# Mutating a nanobody against a bacterial SCP2 domain-containing protein

The target, a bacterial SCP2 domain-containing protein: MADTNTYFSTNLPQRFASDASFQSAVQNVYQFEIEGAGTWHIVPGEGVQEGAHSDPECVVSADKETFDAILDDSSLVMMKFMEGKIAASNMGLAMGLTNFLD

The starting nanobody (numbered sequentially, not by an antibody scheme): QVQLAESGGGLVQAGGSLRLSCAASGRTSTLLLMGWFRQAPGKERDFVAGIVVSSGSTYYADSVKGRFTITRDNYKNTLYLQMDSLKPEDTAVYYCKGLRPSEDTGAETAVWGQGTLVTVSS

Modelled complex:
């Protein structure tokens, strides 16, 4: 079972370090505010950091249960948006969220 | 600005079929996600089906899988819900929903239609 804390602490940083095409694809500052887990942000060229960024371009909000579910099955992302279980401060950038999950 | 208008509701016998339409007008190119929700009397508004406008990918609530089909006509900017094998439990007001970025901030913004009543008699 996927875990939001492990994803941000381990999986995503490892992907940033090892996957140059992923590094190139991340062109915006994303912040993830996951209730019951924590807050992280991603800076192009720098990777994953804990805590809030001073000027994020897209803030994605969800509870831990929802985020764990989309980590297990990224095809659920758009349904979770429709259900209101994930919200985004920039919907255009949020449409690229699946790039982080696969 | 986007406006949504549902039509096609009515009375139908159990086992029957009905097709709902949701006409979108205004700045419809901003719609990224569209879908159907329903609300039975005294209940919360529940998700039924959704579609990603750009890819055409579809999603369904478990209770309607295999019986309902969501489609969209990009030229007419109209969303459809084909409802087959209807049950009395499908009785509800059906709402069309769209998600788009707000003009000011880009934040997700929901747009709802006014609803269309579907009554399934036993």
């Amino acid at each position: 079972m996927a875990d939001t804390n492990t994803y941000f602490s381990t999986n995503l940083p490892q992907r940033f370090a090892s996957d140059a095409s992923f590094q190139s694809a991340v062109q915006n500052v994303y912040q993830f505010e996951i209730e019951g887990a924590g807050t992280w942000h991603i800076v192009p060229g720098e990777g994953v950091q804990e805590g809030a960024h001073s000027d994020p371009e897209c803030v994605v909000s969800a509870d831990k249960e929802t985020f764990d579910a989309i980590l297990d099955d990224s095809s659920l992302v758009m349904m979770k948006f429709m259900e209101g279980k994930i919200a985004a401060s920039n919907m255009g950038l949020a449409m690229g969220l699946t790039n982080f999950l696969d | 600005q986007v406006q949504l208008a549902e039509s096609g509701g009515g009375l139908v016998q159990a086992g029957g079929s009905l097709r709902l339409s949701c006409a979108a007008s205004g700045r419809t190119s901003t719609l990224l996600l569209m879908g159907w929700f329903r609300q039975a009397p005294g209940k919360e508004r529940d998700f039924v089906a959704g579609i990603v406008v750009s890819s055409g990918s579809t999603y369904y609530a478990d209770s309607v899988k295999g019986r309902f089909t969501i489609t969209r006509d990009n030229y007419k900017n109209t969303l459809y819900l084909q409802m087959d094998s209807l049950k009395p439990e499908d009785t509800a007001v059906y709402y069309c929903k769209g998600l788009r970025p707000s003009e000011d901030t880009g934040a997700e913004t929901a747009v709802w239609g006014q609803g269309t009543l579907v009554t399934v008699s036993s």

All structures and effects on binding below are computational predictions, not measurements.

## 1. Thr105→Tyr and Glu108→Ile

With Thr105→Tyr and Glu108→Ile in the binder's CDR3, the predicted complex appeared less stable than the starting one. Glu108 had hydrogen-bonded to the backbone of target Ala88. Isoleucine lay against the target's Phe81, Ala88 and Met91 but made no hydrogen bonds, while Tyr105 only grazed the surface. Losing the polar anchor may have hurt, though neither mutation was tried alone.

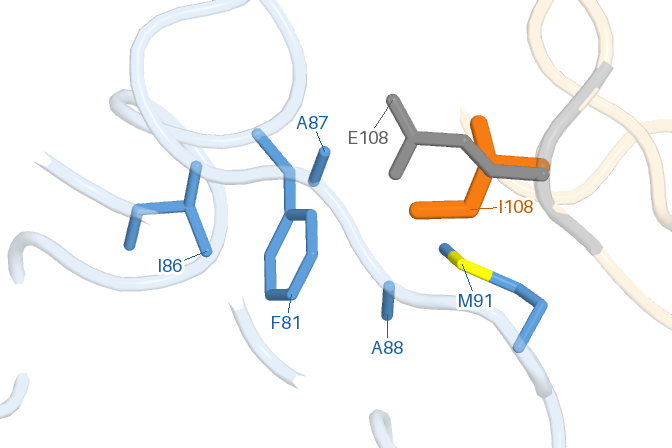
Glu108→Ile beside Phe81, Ile86, Ala87, Ala88 and Met91, with the old side chain gray, the new one orange and target residues blue. In every panel, a dashed line is a polar contact in that particular model; the text follows the consensus of the predictions, so the two can differ.

## 2. Lys97→Leu, Leu99→Ile and Ala107→Ser

The predicted outcome of Lys97→Leu, Leu99→Ile and Ala107→Ser, all in CDR3, was a large loss of engagement. Leu97 still touched target Met82 but could not replace lysine's hydrogen bond to its backbone. Ile99, which branches closer to the main chain than leucine, lost contact with the target's Phe81 and Met82. Ser107 kept the backbone hydrogen bond to target Ser89, so the other two mutations seemed likelier causes.

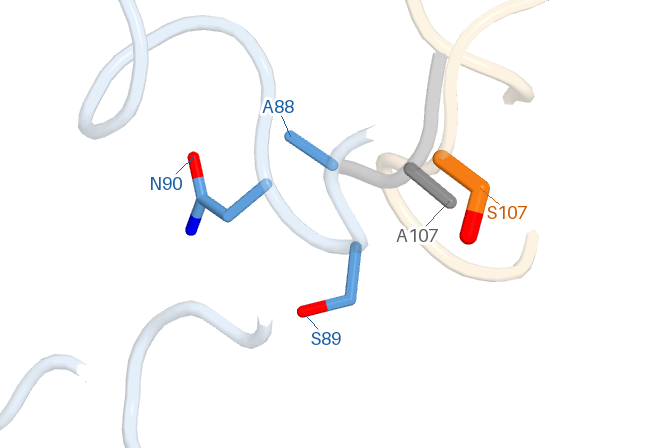
Ala107→Ser near target Ala88, Ser89 and Asn90.

## 3. Glu108→Gln

Glu108→Gln brought a predicted gain in binding. Glutamine kept glutamate's hydrogen bonds with target Ala88, added one to the backbone of target Ile86, and settled against Phe81 as well as Met91.

The two side chains are nearly the same shape, but an amide can donate hydrogen bonds to backbone carbonyls, which a charged carboxylate cannot. A neutral group is also easier to bury beside hydrophobic residues. Either could explain the gain, and this candidate became the best design so far.

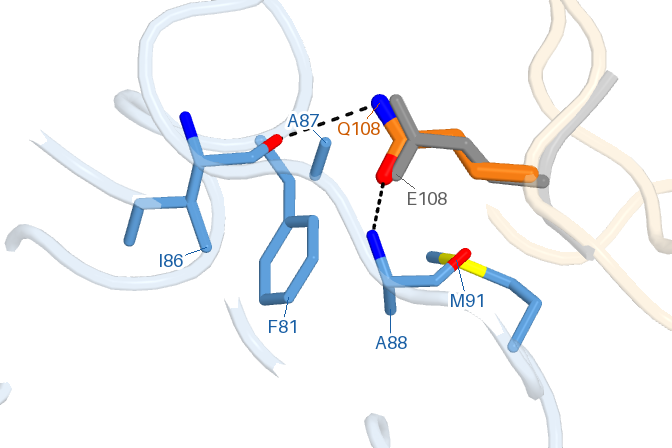
Glu108→Gln among target Phe81, Ile86, Ala87, Ala88 and Met91.

## 4. Gly35→Leu

Gly35→Leu, in CDR1, yielded a binder predicted to be looser than the best design so far. Leucine made real contact with target Met82, which glycine had only brushed. However, binder Phe37 lost its contact with that methionine, and binder Leu32 lost target Met95. The added bulk seemed to displace existing packing, outweighing the new contacts.

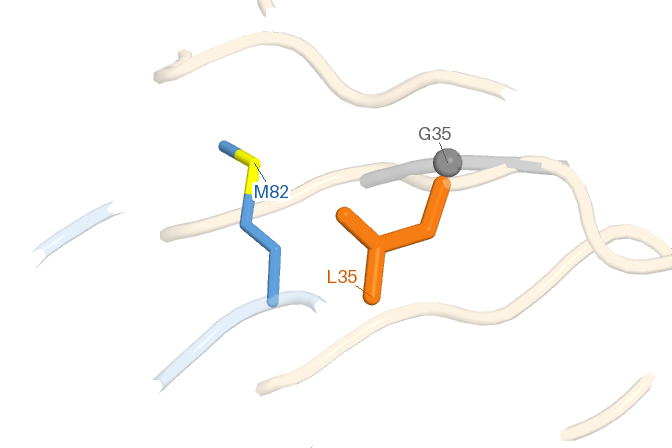
Gly35→Leu beside target Met82, with the old binder laid onto the new pose.

## 5. Asp104→Arg and Ala107→Gly

The candidate with Asp104→Arg and Ala107→Gly in CDR3 may well bind less tightly than the best design so far, according to the prediction. Position 104 had no lasting target contact with either charge. Gly107 gave up alanine's packing and backbone hydrogen bond with target Ser89, and binder Leu99 slipped off target Phe81. Glycine may have made the loop too flexible, although the charge reversal could also have contributed.

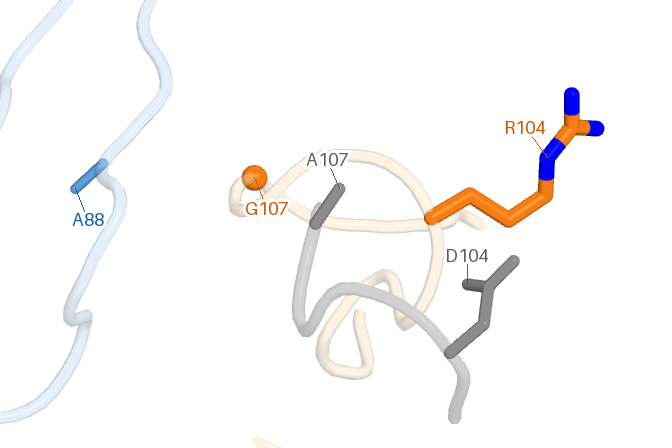
Ala107→Gly and Asp104→Arg with target Ala88, the old binder laid onto the new pose.

## 6. Leu32→Ile, Tyr59→Asn and Ala107→Glu

Carrying Leu32→Ile, Tyr59→Asn and Ala107→Glu, the modelled complex appeared about as stable as that of the best design so far. In CDR1, Ile32 preserved leucine's contacts with the target's Met91 and Met95. In CDR2, Asn59 stayed against target Met78, reached Met79 and hydrogen-bonded to the backbone of Ser75. Glu107 held target Ser89 as alanine had, consistent with a backbone interaction that accepts different side chains. None of these mutations was carried forward.

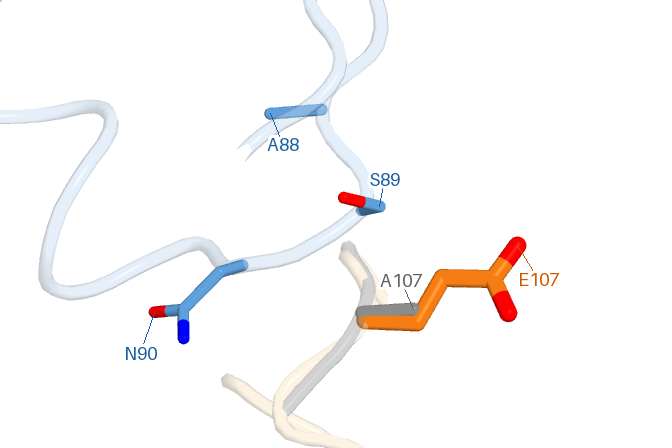
Ala107→Glu alongside target Ala88, Ser89 and Asn90.

## 7. Leu32→Phe

For predicted engagement of the target, Leu32→Phe was a loss. Leucine had spanned the target's Met91 and Met95, whereas the ring met only Met91. In the binder's CDR3, Leu99 also lost target Met82, and Gln108 lost its hydrogen bond to target Ile86. Since isoleucine had kept both methionines, the site seemed better suited to a medium aliphatic side chain than to a broad, rigid ring.

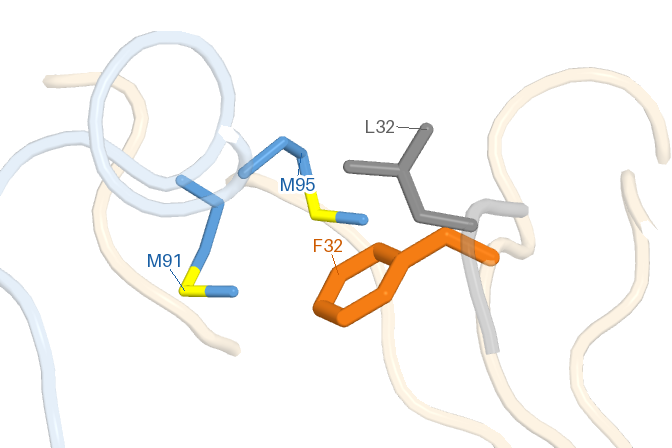
Leu32→Phe next to target Met91 and Met95.

## 8. Leu99→Gln, Pro101→Val and Thr105→Ser

The result of Leu99→Gln, Pro101→Val and Thr105→Ser was a large loss of predicted binding. The binder could not be placed reliably, so the new contacts were unknown. Leu99 had rested on the target's Phe81 and Met82, while Pro101 and Thr105 had only skimmed the surface. A polar amide on that greasy patch was a plausible cause, as was removing a proline that may have shaped CDR3.

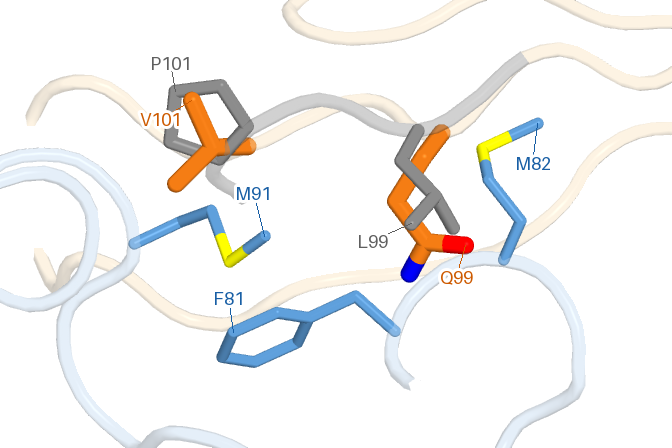
Leu99→Gln and Pro101→Val with target Phe81, Met82 and Met91.

## 9. Leu32→Pro and Leu33→Phe

Leu32→Pro and Leu33→Phe had a marked consequence for predicted complex formation: a large loss. Pro32 let go of target Met95 and scarcely reached Met91. Phe33 touched the target's Met78, Met91 and Met95 but gave up Met82. The two CDR1 leucines had covered this methionine cluster together, and a backbone-restricting proline beside a bulky ring probably fitted it poorly.

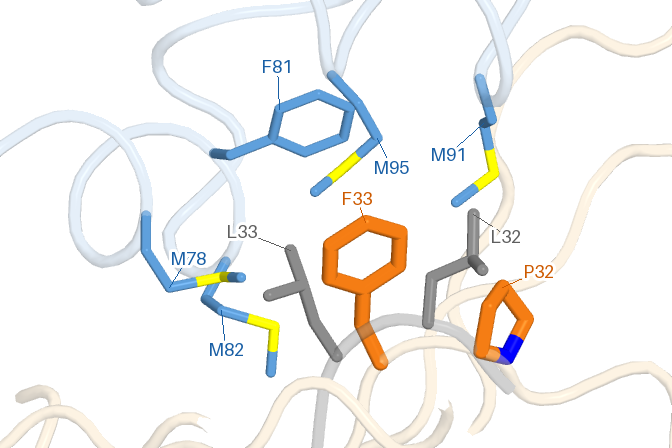
Leu33→Phe and Leu32→Pro against target Met78, Phe81, Met82, Met91 and Met95.

## 10. Tyr59→Phe and Ala107→Pro

Applied together, Tyr59→Phe and Ala107→Pro yielded a binder predicted to be tighter. Tyr59 had lain against the target's Ser75 and Met78. Without the hydroxyl, the ring contacted Met78, Met79 and Met82, a hydrophobic surface that suits phenylalanine.

Proline has no backbone NH, and Pro107 lost the hydrogen bond to target Ser89 while staying in contact with it. It may have stiffened CDR3, where Thr105 gained a hydrogen bond to target Asn90. The two effects could not be separated here, and both mutations entered the best design so far.

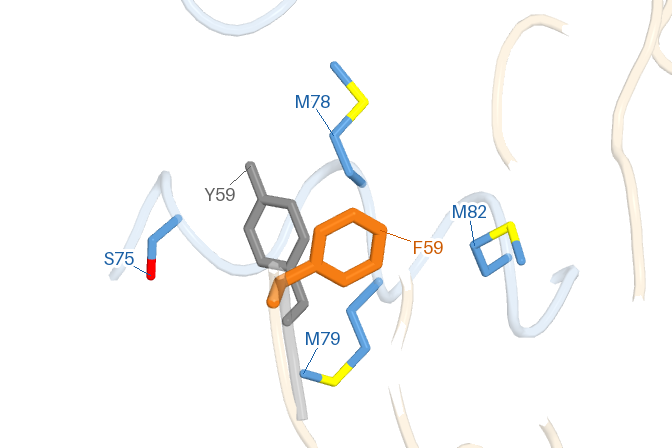
Tyr59→Phe with target Ser75, Met78, Met79 and Met82.

## 11. Leu33→Val and Phe59→Val

The Leu33→Val and Phe59→Val candidate was predicted to bind far less tightly than the best design so far. No dependable binding mode emerged. The original side chains had both reached the target's Met78 and Met82, with Leu33 extending to Met95 and Phe59 to Met79. Valine is hydrophobic too, but shortening both side chains probably left that surface poorly covered.

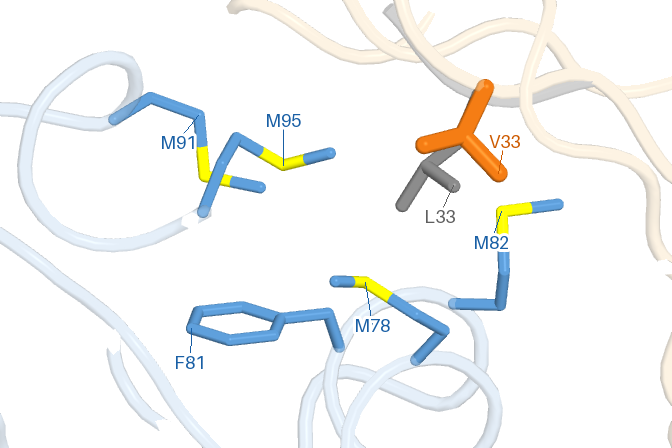
Leu33→Val near target Met78, Phe81, Met82, Met91 and Met95, with the variant laid onto the earlier design's pose.

## 12. Met34→Gln

With Met34→Gln, the predicted complex appeared about as stable as before. This CDR1 position made only glancing contact with target Met82 as either residue, which probably explained its indifference to polarity. The best design so far stayed as it was.

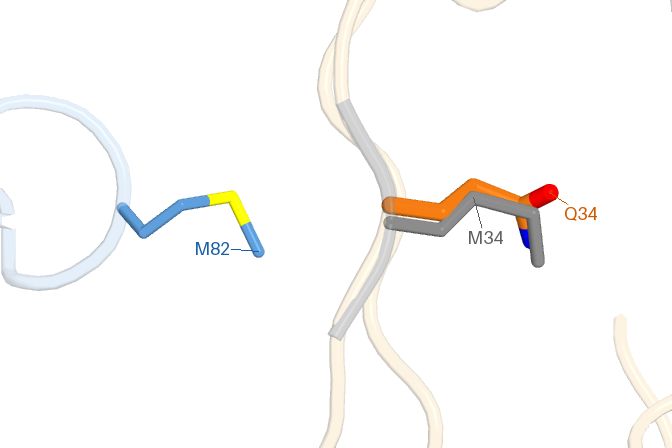
Met34→Gln near target Met82.

## 13. Met34→Gln, Val52→Thr and Thr109→Val

Combining Met34→Gln with Val52→Thr and Thr109→Val improved predicted engagement. The contacts did not explain why. Gln34 still just brushed target Met82, Thr52 in CDR2 grazed the target's Met78 and Met95 as valine had, and position 109 in CDR3 had no consistent contact. Binder Thr105 even lost its hydrogen bond to target Asn90. Since Met34→Gln had been neutral alone, the gain may have involved either or both of the others. All three were carried forward.

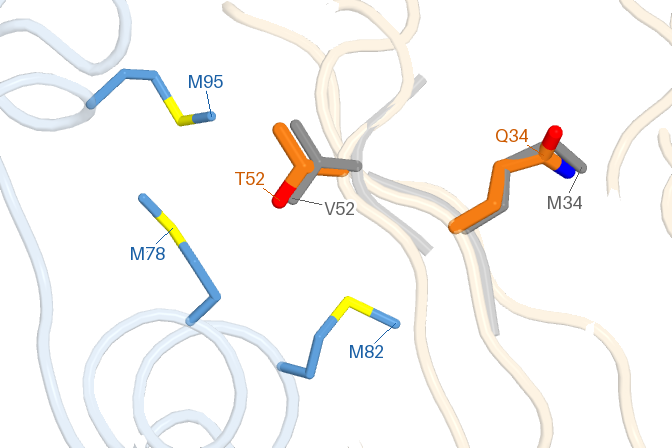
Val52→Thr and Met34→Gln with target Met78, Met82 and Met95.

## 14. Gly35→Glu and Lys97→Ile

Gly35→Glu and Lys97→Ile led to a large loss of predicted binding, leaving no trustworthy model of the complex. Both positions had faced target Met82. Isoleucine could not supply lysine's hydrogen bond to that residue's backbone, and glutamate added charge and bulk where leucine had already fared poorly. Either could have been responsible.

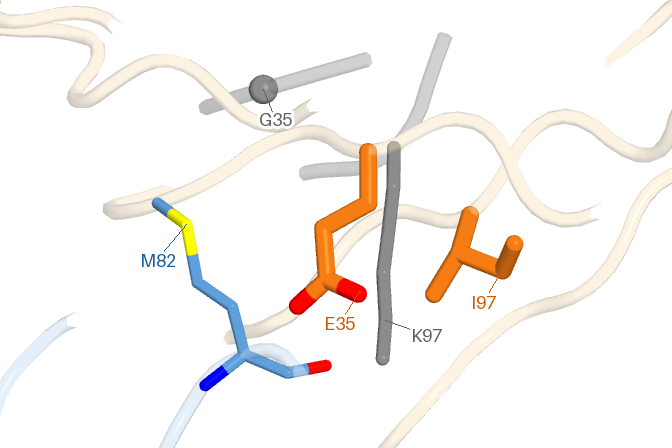
Lys97→Ile and Gly35→Glu around target Met82.

## 15. Leu33→Met, Lys97→Tyr and Leu99→Tyr

Leu33→Met, Lys97→Tyr and Leu99→Tyr had a pronounced effect on predicted complex formation, which became far worse. The binder's position was too uncertain to read contacts from. All three original residues had converged on target Met82, and both leucines had also met Met91. Two tyrosine rings may have overcrowded this area, besides removing the lysine's amino group.

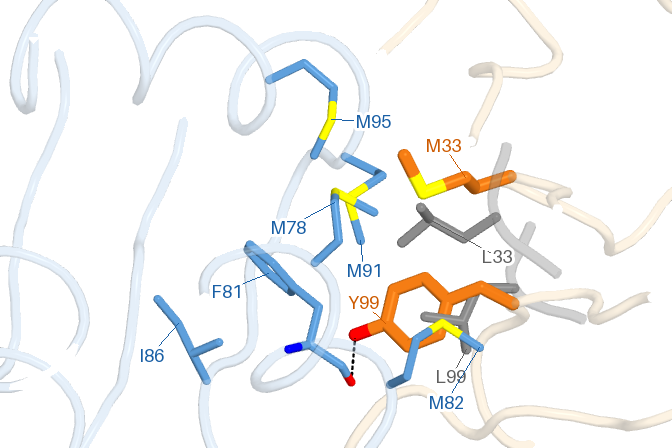
Leu99→Tyr and Leu33→Met with target Met78, Phe81, Met82, Ile86, Met91 and Met95.

## 16. Gln34→Met and Pro107→Ala

The reversions Gln34→Met and Pro107→Ala yielded a binder predicted to be about equivalent to the best design so far. Ala107 restored the backbone hydrogen bond with target Ser89, and binder Gln108 regained its backbone pairing with target Ala88. Meanwhile, the binder's Leu33 and Leu99 lost target Met91. This looked like an even trade, and suggested that Phe59 had mattered more than Pro107 in candidate 10. Gln34 and Pro107 were retained.

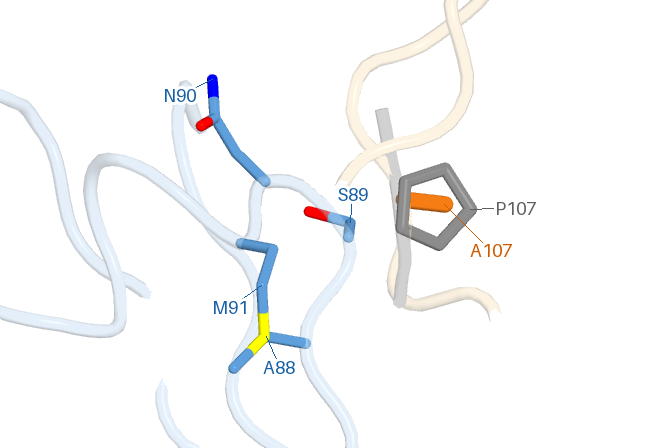
Pro107→Ala beside target Ala88, Ser89, Asn90 and Met91.

## 17. Lys97→Leu and Pro107→Asn

With Lys97→Leu and Pro107→Asn, the candidate was expected to bind far less tightly than the best design so far. Asn107 contacted target Ser89 and hydrogen-bonded to its backbone, much as the tolerated alanine and glutamate had. Leu97 again touched target Met82 without the hydrogen bond. That made the missing lysine the likelier cause.

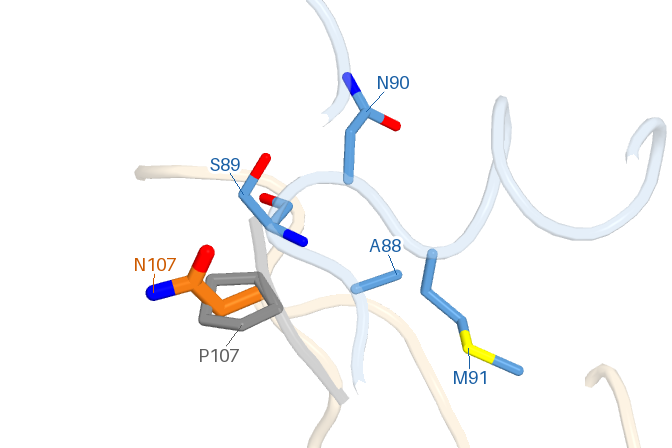
Pro107→Asn beside target Ala88, Ser89, Asn90 and Met91.

## What this target wants from a binder

The best design overall was candidate 13: QVQLAESGGGLVQAGGSLRLSCAASGRTSTLLLQGWFRQAPGKERDFVAGITVSSGSTFYADSVKGRFTITRDNYKNTLYLQMDSLKPEDTAVYYCKGLRPSEDTGPQVAVWGQGTLVTVSS

It carried Met34→Gln, Val52→Thr, Tyr59→Phe, Ala107→Pro, Glu108→Gln and Thr109→Val. Its interface was modelled with confidence, and its predicted binding was far better than the starting nanobody's.

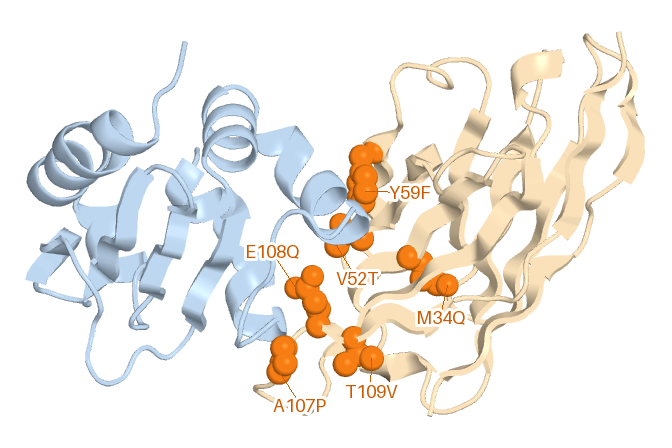
The final complex, with the target pale blue, the binder pale orange and the side chains that differ from the start as orange spheres.

The predictions favored well-fitted hydrophobic cover for the target's helical patch of Met78, Met79, Phe81, Met82, Met91 and Met95. On the binder, that meant leucines at 32, 33 and 99, with isoleucine apparently acceptable at 32, and phenylalanine at 59. Framework residues Phe37 and Phe47, which were never varied, completed the packing around target Met82.

They also favored polar side chains that reached the target's backbone. Binder Gln108, hydrogen-bonded to the target's Ile86 and Ala88, was the only gain traced to a single mutation. Binder Lys97 bonded to target Met82, and every candidate lacking it fared far worse, although it was never changed alone. The main chain of binder Gly106 also paired with target Met91.

Binder position 34 accepted methionine or glutamine, and 107 accepted alanine, proline or glutamate. Thr52 and Val109 came with a gain that remained unexplained. The predictions argued against bulk at 35 and an aromatic ring at 32. Less certainly, because the mutations came in groups, they disfavored replacing Lys97, swapping out the leucines at 33 and 99, and putting glycine at 107.